Q: The target is a type II toxin-antitoxin system RelE/ParE family toxin from unclassified Aquirufa.

Target sequence: MTCYKIHSAPLVYAELNGSVLWYNRQAAQLGGHFLKQISNSIGLISQFPHVTYIRYSPQIRCCIISHFPYMIHYQVDEGKQAIYIIAILHMRRKGSER

Starting nanobody, numbered sequentially along the chain: QVQLVESGGGLVQAGGSLRLSCAASGRTFHLHVMGWFRQAPGKEREFVAAIDLSDGSTYYADSVKGRFTISRDNAKNTVYLQMNSLKPEDTAVYYCAANILPIVVSDSDSYAYWGQGTQVTVSS

Backbone model:
Amino acid sequence: MTCYKIHSAPLVYAELNGSVLWYNRQAAQLGGHFLKQISNSIGLISQFPHVTYIRYSPQIRCCIISHFPYMIHYQVDEGKQAIYIIAILHMRRKGSER
Amino acid sequence: QVQLVESGGGLVQAGGSLRLSCAASGRTFHLHVMGWFRQAPGKEREFVAAIDLSDGSTYYADSVKGRFTISRDNAKNTVYLQMNSLKPEDTAVYYCAANILPIVVSDSDSYAYWGQGTQVTVSS
Repeated sequence: MTCYKIHSAPLVYAELNGSVLWYNRQAAQLGGHFLKQISNSIGLISQFPHVTYIRYSPQIRCCIISHFPYMIHYQVDEGKQAIYIIAILHMRRKGSER
Repeated sequence: QVQLVESGGGLVQAGGSLRLSCAASGRTFHLHVMGWFRQAPGKEREFVAAIDLSDGSTYYADSVKGRFTISRDNAKNTVYLQMNSLKPEDTAVYYCAANILPIVVSDSDSYAYWGQGTQVTVSS
């Protein structure tokens, strides 16, 4: 079983702290559930990097986070068998929560 | 996609020692923090200790400082809690927890993964 190596700048994860705190204010443990879904999605794309469609350019793919209005934006480098997480962002929708 | 399994609990006399283990399996490459919480009957779950897997920094609740030591096995996805000078008030179910962010390590509401727990009983 081949899993691609995940690369991400620490800032990508650090910017989630505000979201975790906000979700925990809505309900106990909701921030933990949010991070679990993110972690599970990172695991999925590490094993199946092409399960998603290219959304913004020939190289950028998006993975929708189950149960939360967030997406992981990432690129795949086939030569290095690596995934570069560019951003984890709230879906930009009028009337969206946050 | 991450499973945490605790082991090493049991019955011990006051003043004694136990070593708990937590083995992480599955897709563990993005875990950043692992730690221990405990819950006594009728009480809220409380923070015990945590270790940052990137740099080895350790964190302890005041009630266990100097008595408990958290460590990790660099070759395995396993963390340990060495519990010395045990007291009856240390009696609880001990839970391993893991997270992908180094947020407030004592905030149980922010941990993504939890084990099923292991019972520690300290008799007087």

A: All structures and binding effects here are computed estimates, untested by experiment.

Q: In the first trial, is the nanobody with R27N and V104L predicted to outperform the starting design?

A: Yes, and it becomes the incumbent. In CDR1, Asn27 keeps Arg27's packing against target Gly43 and hydrogen bond to Gln47. In CDR3, Val104 has no steady contact, whereas the longer Leu104 reaches target Leu21. That hydrophobic contact may explain the gain, though neither change is tested alone.

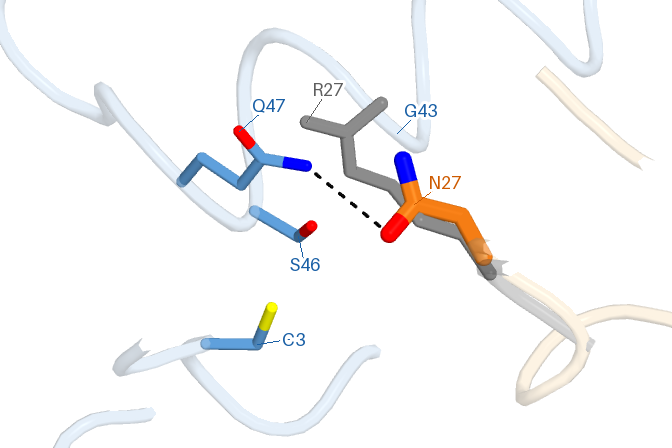
R27N near target Gly43 and Gln47, with the old side chain gray, the new one orange and target residues blue. Only one of the repeated predictions is pictured each time, with dashes for its possible hydrogen bonds; the text goes by what most predictions agree on, which may be fewer bonds.

Q: Is binding gained or reduced with I100G and Y113E?

A: Greatly reduced, by prediction. In CDR3, Ile100 lies against target Leu35, Ile38 and Ser39, while glycine only grazes Ser39. Glu113 forms a salt bridge with target Lys36 but loses Tyr113's hydrogen bonds to Ser39 and Asn40. The binder's His30 also loses its bonds to Ser39. The charge pair apparently cannot compensate.

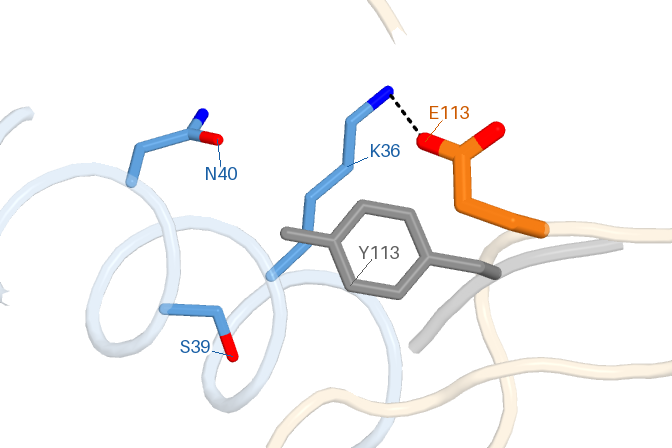
Y113E beside target Lys36, Ser39 and Asn40.

Q: Would the binder bind better or worse after H32K and D109E?

A: Worse, the prediction suggests. His32 in CDR1 brushes target Tyr13, while lysine finds no steady partner. Glu109 in CDR3 keeps Asp109's contacts with target Ala28, Gln29 and Gly32, adding a hydrogen bond to Gln29's backbone. These contacts leave the decline largely unexplained.

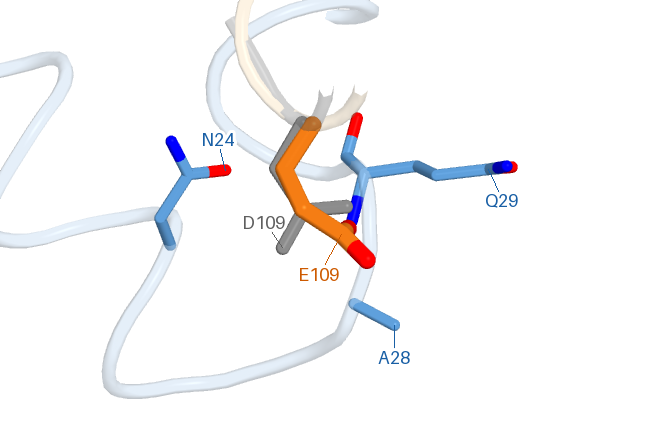
D109E beside target Asn24, Ala28 and Gln29.

Q: Does the variant with I100L and S110N hold the target more tightly?

A: Seemingly not; its predicted grip loosens sharply, and it cannot be placed reliably. In the incumbent, Ile100 covers target Leu35 and Ile38, and Ser110 in CDR3 hydrogen-bonds to target Asn24. Altered branching or the larger asparagine could disturb that fit.

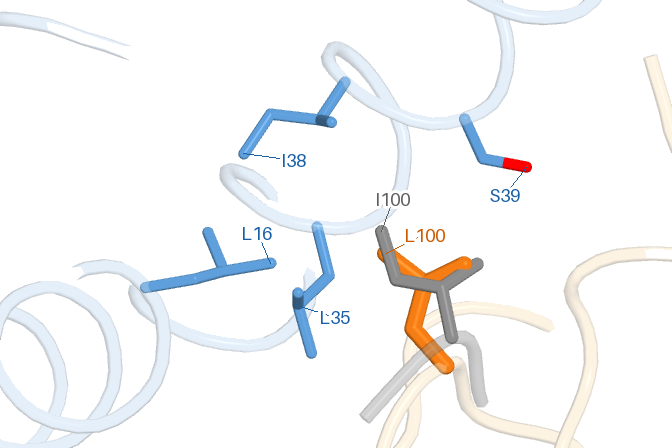
I100L among target Leu16, Leu35, Ile38 and Ser39.

Q: Are I103Y and Y113F predicted to strengthen or weaken binding?

A: Neither; predicted binding stays about the same, so the incumbent remains. Tyr103 in CDR3 keeps isoleucine's contact with target Asn17 and adds Tyr13. Phe113 still rests on target Lys36 and Ser39 but loses the hydrogen bonds. The ring may matter more than the hydroxyl, unless the changes offset each other.

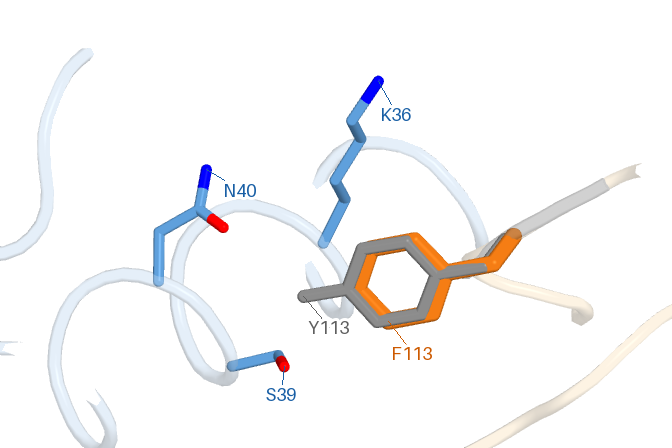
Y113F beside target Lys36, Ser39 and Asn40.

Q: Does the variant with H30Y and Y113D outperform the incumbent?

A: No, it is predicted to do far worse, with no dependable bound structure. His30 in CDR1 hydrogen-bonds to target Ser39's side chain and backbone and touches Ile42. Tyrosine may be too long there, while Asp113 removes the ring lying against target Lys36 and Ser39.

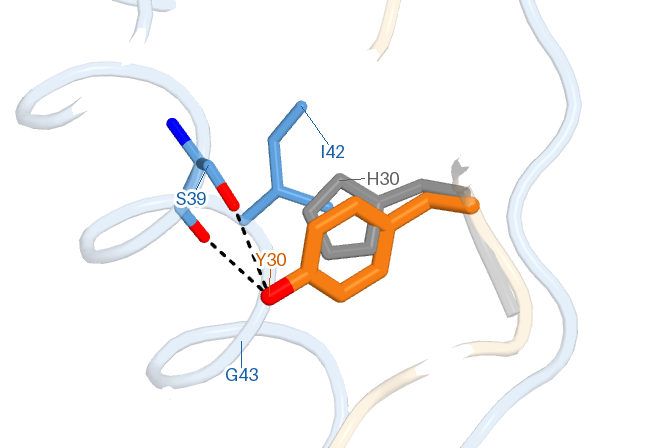
H30Y near target Ser39, Ile42 and Gly43.

Q: Is binding gained or reduced with N99K and I100F?

A: Predicted binding falls steeply, and the placement is uncertain. Asn99 in CDR3 only skims target Leu35. Lysine could bring charge near that hydrophobic spot, and phenylalanine may overfill the space Ile100 occupies.

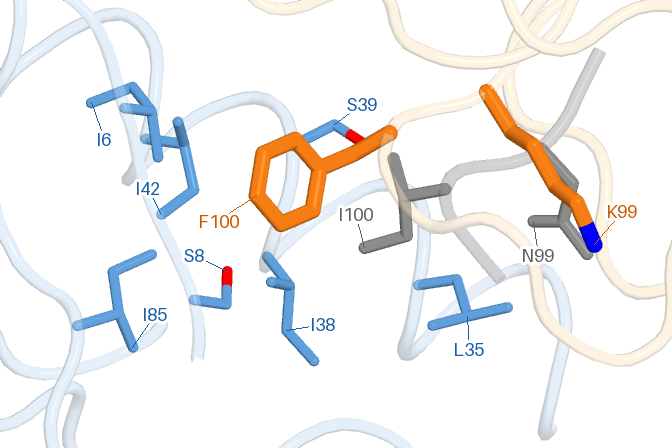
I100F and N99K near target Leu35, Ile38, Ser39 and Ile42.

Q: Would it bind better or worse after S110G and Y111L?

A: Much worse in the prediction, which settles on no clear arrangement. Glycine removes the hydroxyl that bonds to target Asn24. Tyr111 makes only slight contact with target Gly32, but its ring might support the shape of CDR3.

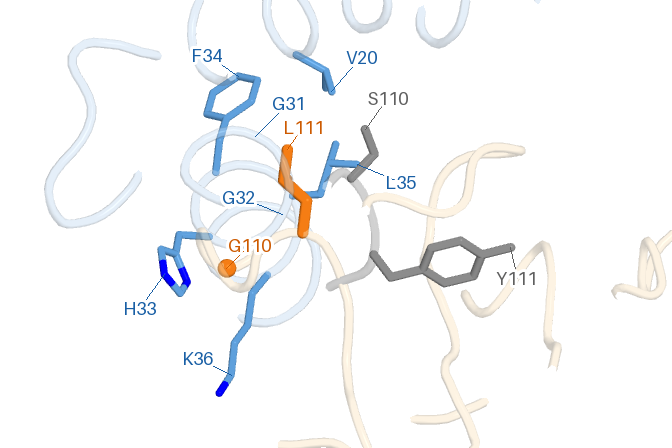
S110G and Y111L, laid onto the earlier design's pose, near target Val20, Gly32 and Leu35.

Q: Does the variant with F29M and I100L hold on more tightly?

A: Seemingly not; its predicted grip stays similar, and neither change is kept. Met29 in CDR1 retains target Ile6 but loses Phe29's contacts with Ile42 and Ser46. Leu100 keeps target Leu35 and trades Ile38 and Ser39 for Tyr13. Since leucine is tolerated here, S110N becomes the likelier cause of the earlier drop.

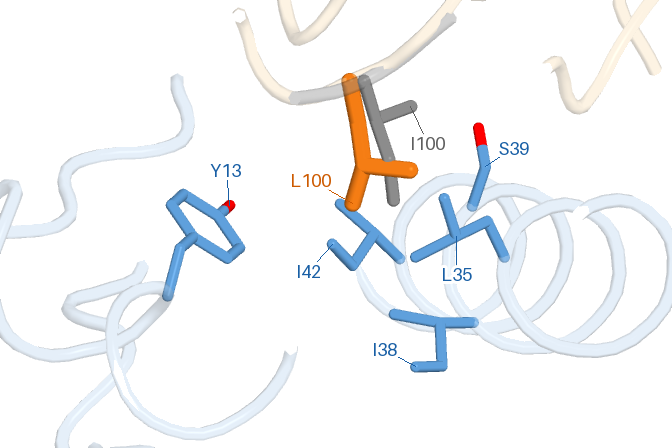
I100L among target Tyr13, Leu35, Ile38 and Ser39.

Q: Are N27I and I103L predicted to strengthen or weaken binding?

A: To weaken it greatly, leaving no trustworthy pose. Isoleucine cannot make the side-chain hydrogen bond to target Gln47 that both Arg27 and Asn27 provide. That seems a likelier cause than the conservative swap at 103, beside target Asn17, but the changes are not separated.

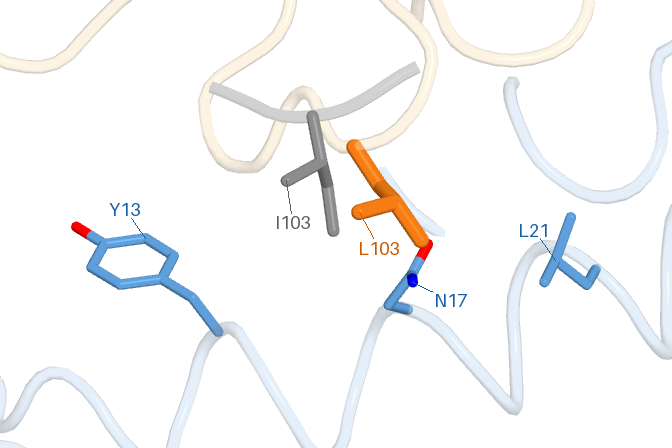
I103L, laid onto the earlier design's pose, near target Tyr13, Asn17 and Leu21.

Q: Does the variant with L104G and Y113K outperform the incumbent?

A: No, it falls far short in the prediction, and its position is unresolved. Glycine removes the side chain that meets target Leu21. Lys113 replaces the aromatic ring with a positive charge that target Lys36 may repel.

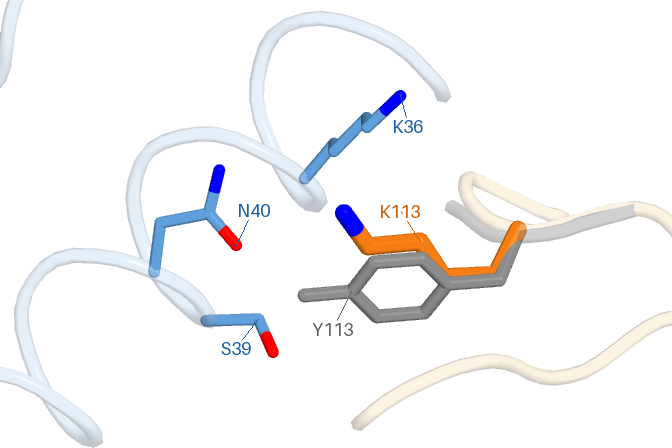
Y113K, laid onto the earlier design's pose, near target Lys36, Ser39 and Asn40.

Q: Is binding gained or reduced with H32L, I103Q and D109N?

A: Gained, by prediction, and all are carried into the new incumbent. Leu32 settles against target Tyr13, which histidine only brushes. Gln103 touches target Tyr13 and Asn17 lightly. Neutral Asn109 loses target Ala28 but keeps the backbone bond to Gly32 and adds hydrogen bonds to Asn24 and Gln29's backbone. Better packing and hydrogen bonding may both contribute.

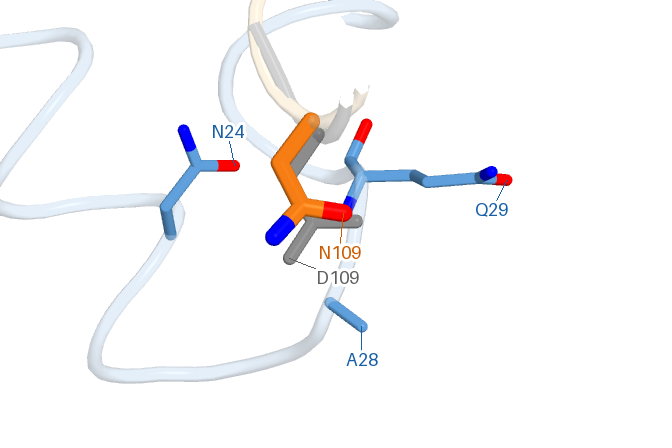
D109N beside target Asn24, Ala28 and Gln29.

Q: Would it bind better or worse after L101G and S110Y?

A: Far worse, as modelled. Leu101 in CDR3 spans target Tyr13, Asn17, Val20 and Leu35, whereas glycine just grazes Tyr13. Tyr110 gives up the bond to target Asn24 and lies against Asn17 and Leu21. The binder's Ile100 also loses target Leu35 and Ile38, suggesting that the hydrophobic center comes apart.

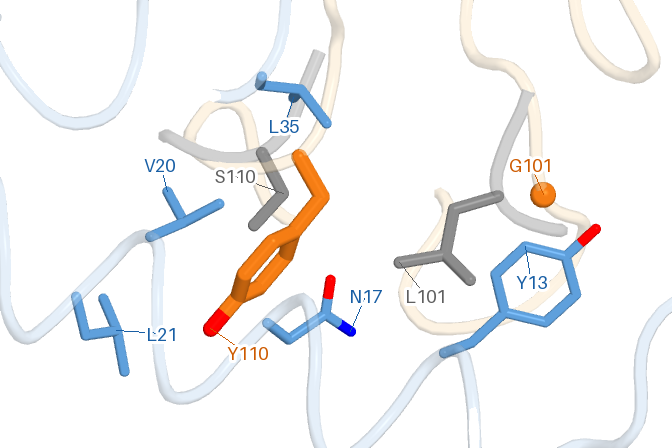
S110Y and L101G, with the old binder laid onto the new pose, near target Tyr13, Asn17, Val20, Leu21 and Leu35.

Q: Does the variant with S110R and Y113I hold on more tightly?

A: Seemingly not; the predicted hold is much weaker, with no reliable docking. Arginine may be too large for serine's place beside target Asn24, and isoleucine lacks Tyr113's flat ring and hydroxyl for target Lys36, Ser39 and Asn40.

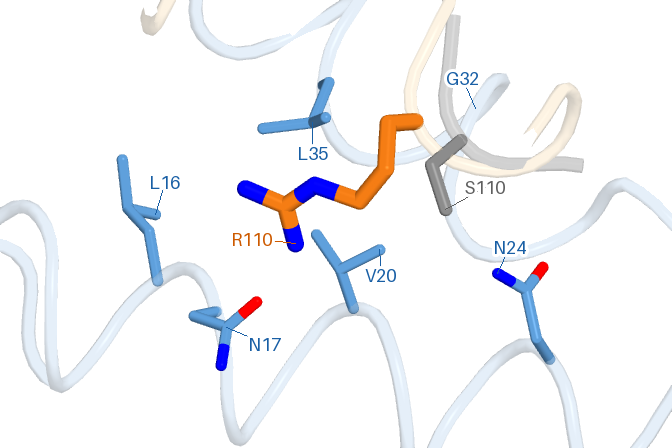
S110R, laid onto the earlier design's pose, near target Val20, Asn24 and Leu35.

Q: Are F29S and S106T predicted to strengthen or weaken binding?

A: To strengthen it, so this becomes the incumbent. Ser29 gives up Phe29's packing against target Cys3, Ile6 and Ser46, and position 106 in CDR3 has no steady contact before or after. The contacts do not explain the gain.

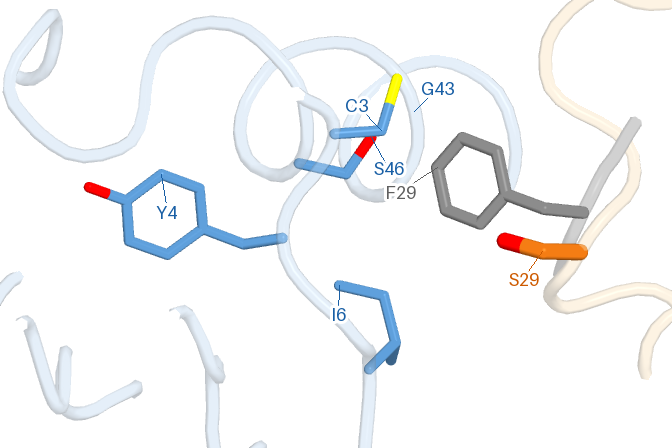
F29S near target Cys3, Ile6 and Ser46.

Q: Does the variant with H30N and L32Q outperform the incumbent?

A: No, it is predicted to underperform. Asn30 touches target Ile6 but loses His30's bonds to Ser39 and contact with Ile42. Polar Gln32 loses Leu32's packing on target Tyr13. Either loss could account for the decline.

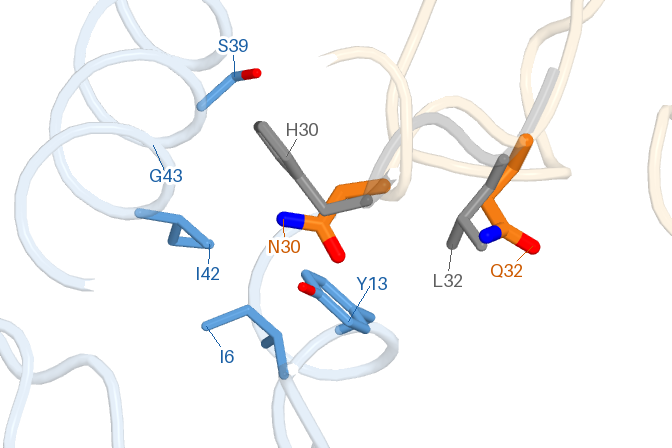
H30N and L32Q near target Ile6, Tyr13, Ser39 and Ile42.

Q: Which design is best overall?

A: The one carrying R27N, F29S, H32L, I103Q, V104L, S106T and D109N. It is predicted to bind far better than the start, with a confidently modelled interface.

Final sequence: QVQLVESGGGLVQAGGSLRLSCAASGNTSHLLVMGWFRQAPGKEREFVAAIDLSDGSTYYADSVKGRFTISRDNAKNTVYLQMNSLKPEDTAVYYCAANILPQLVTDSNSYAYWGQGTQVTVSS

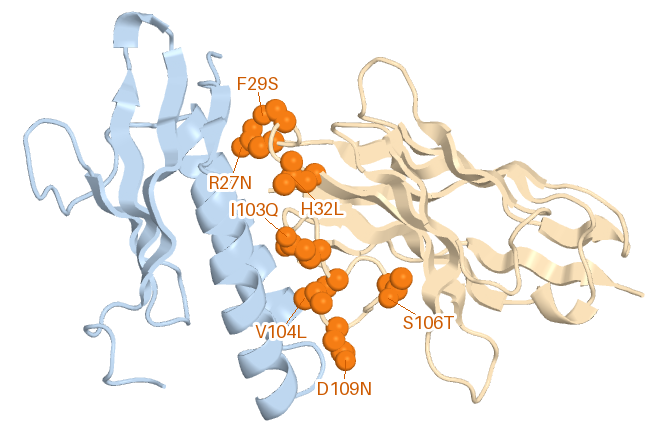
The final complex, with the target pale blue, the binder pale orange and side chains that differ from the start as orange spheres.

Q: What does this target want from a binder?

A: The predictions favor aliphatic side chains against its helices: binder Ile100 and Leu101 around target Leu35, Leu104 on Val20 and Leu21, and Leu32 on Tyr13. Around these, they favor hydrogen bonds from binder Asn27 to target Gln47, His30 to Ser39, and Asn109 and small Ser110 to Asn24. Binder position 113 appears to need an aromatic ring against target Lys36 and Ser39, while 29 and 103 are more permissive.

The predictions disfavor glycine at binder positions 100, 101 and 104, a bulky ring at 100, charge at 113, and replacing His30 or Ser110. Because the changes always come in combination, each of these preferences is an inference.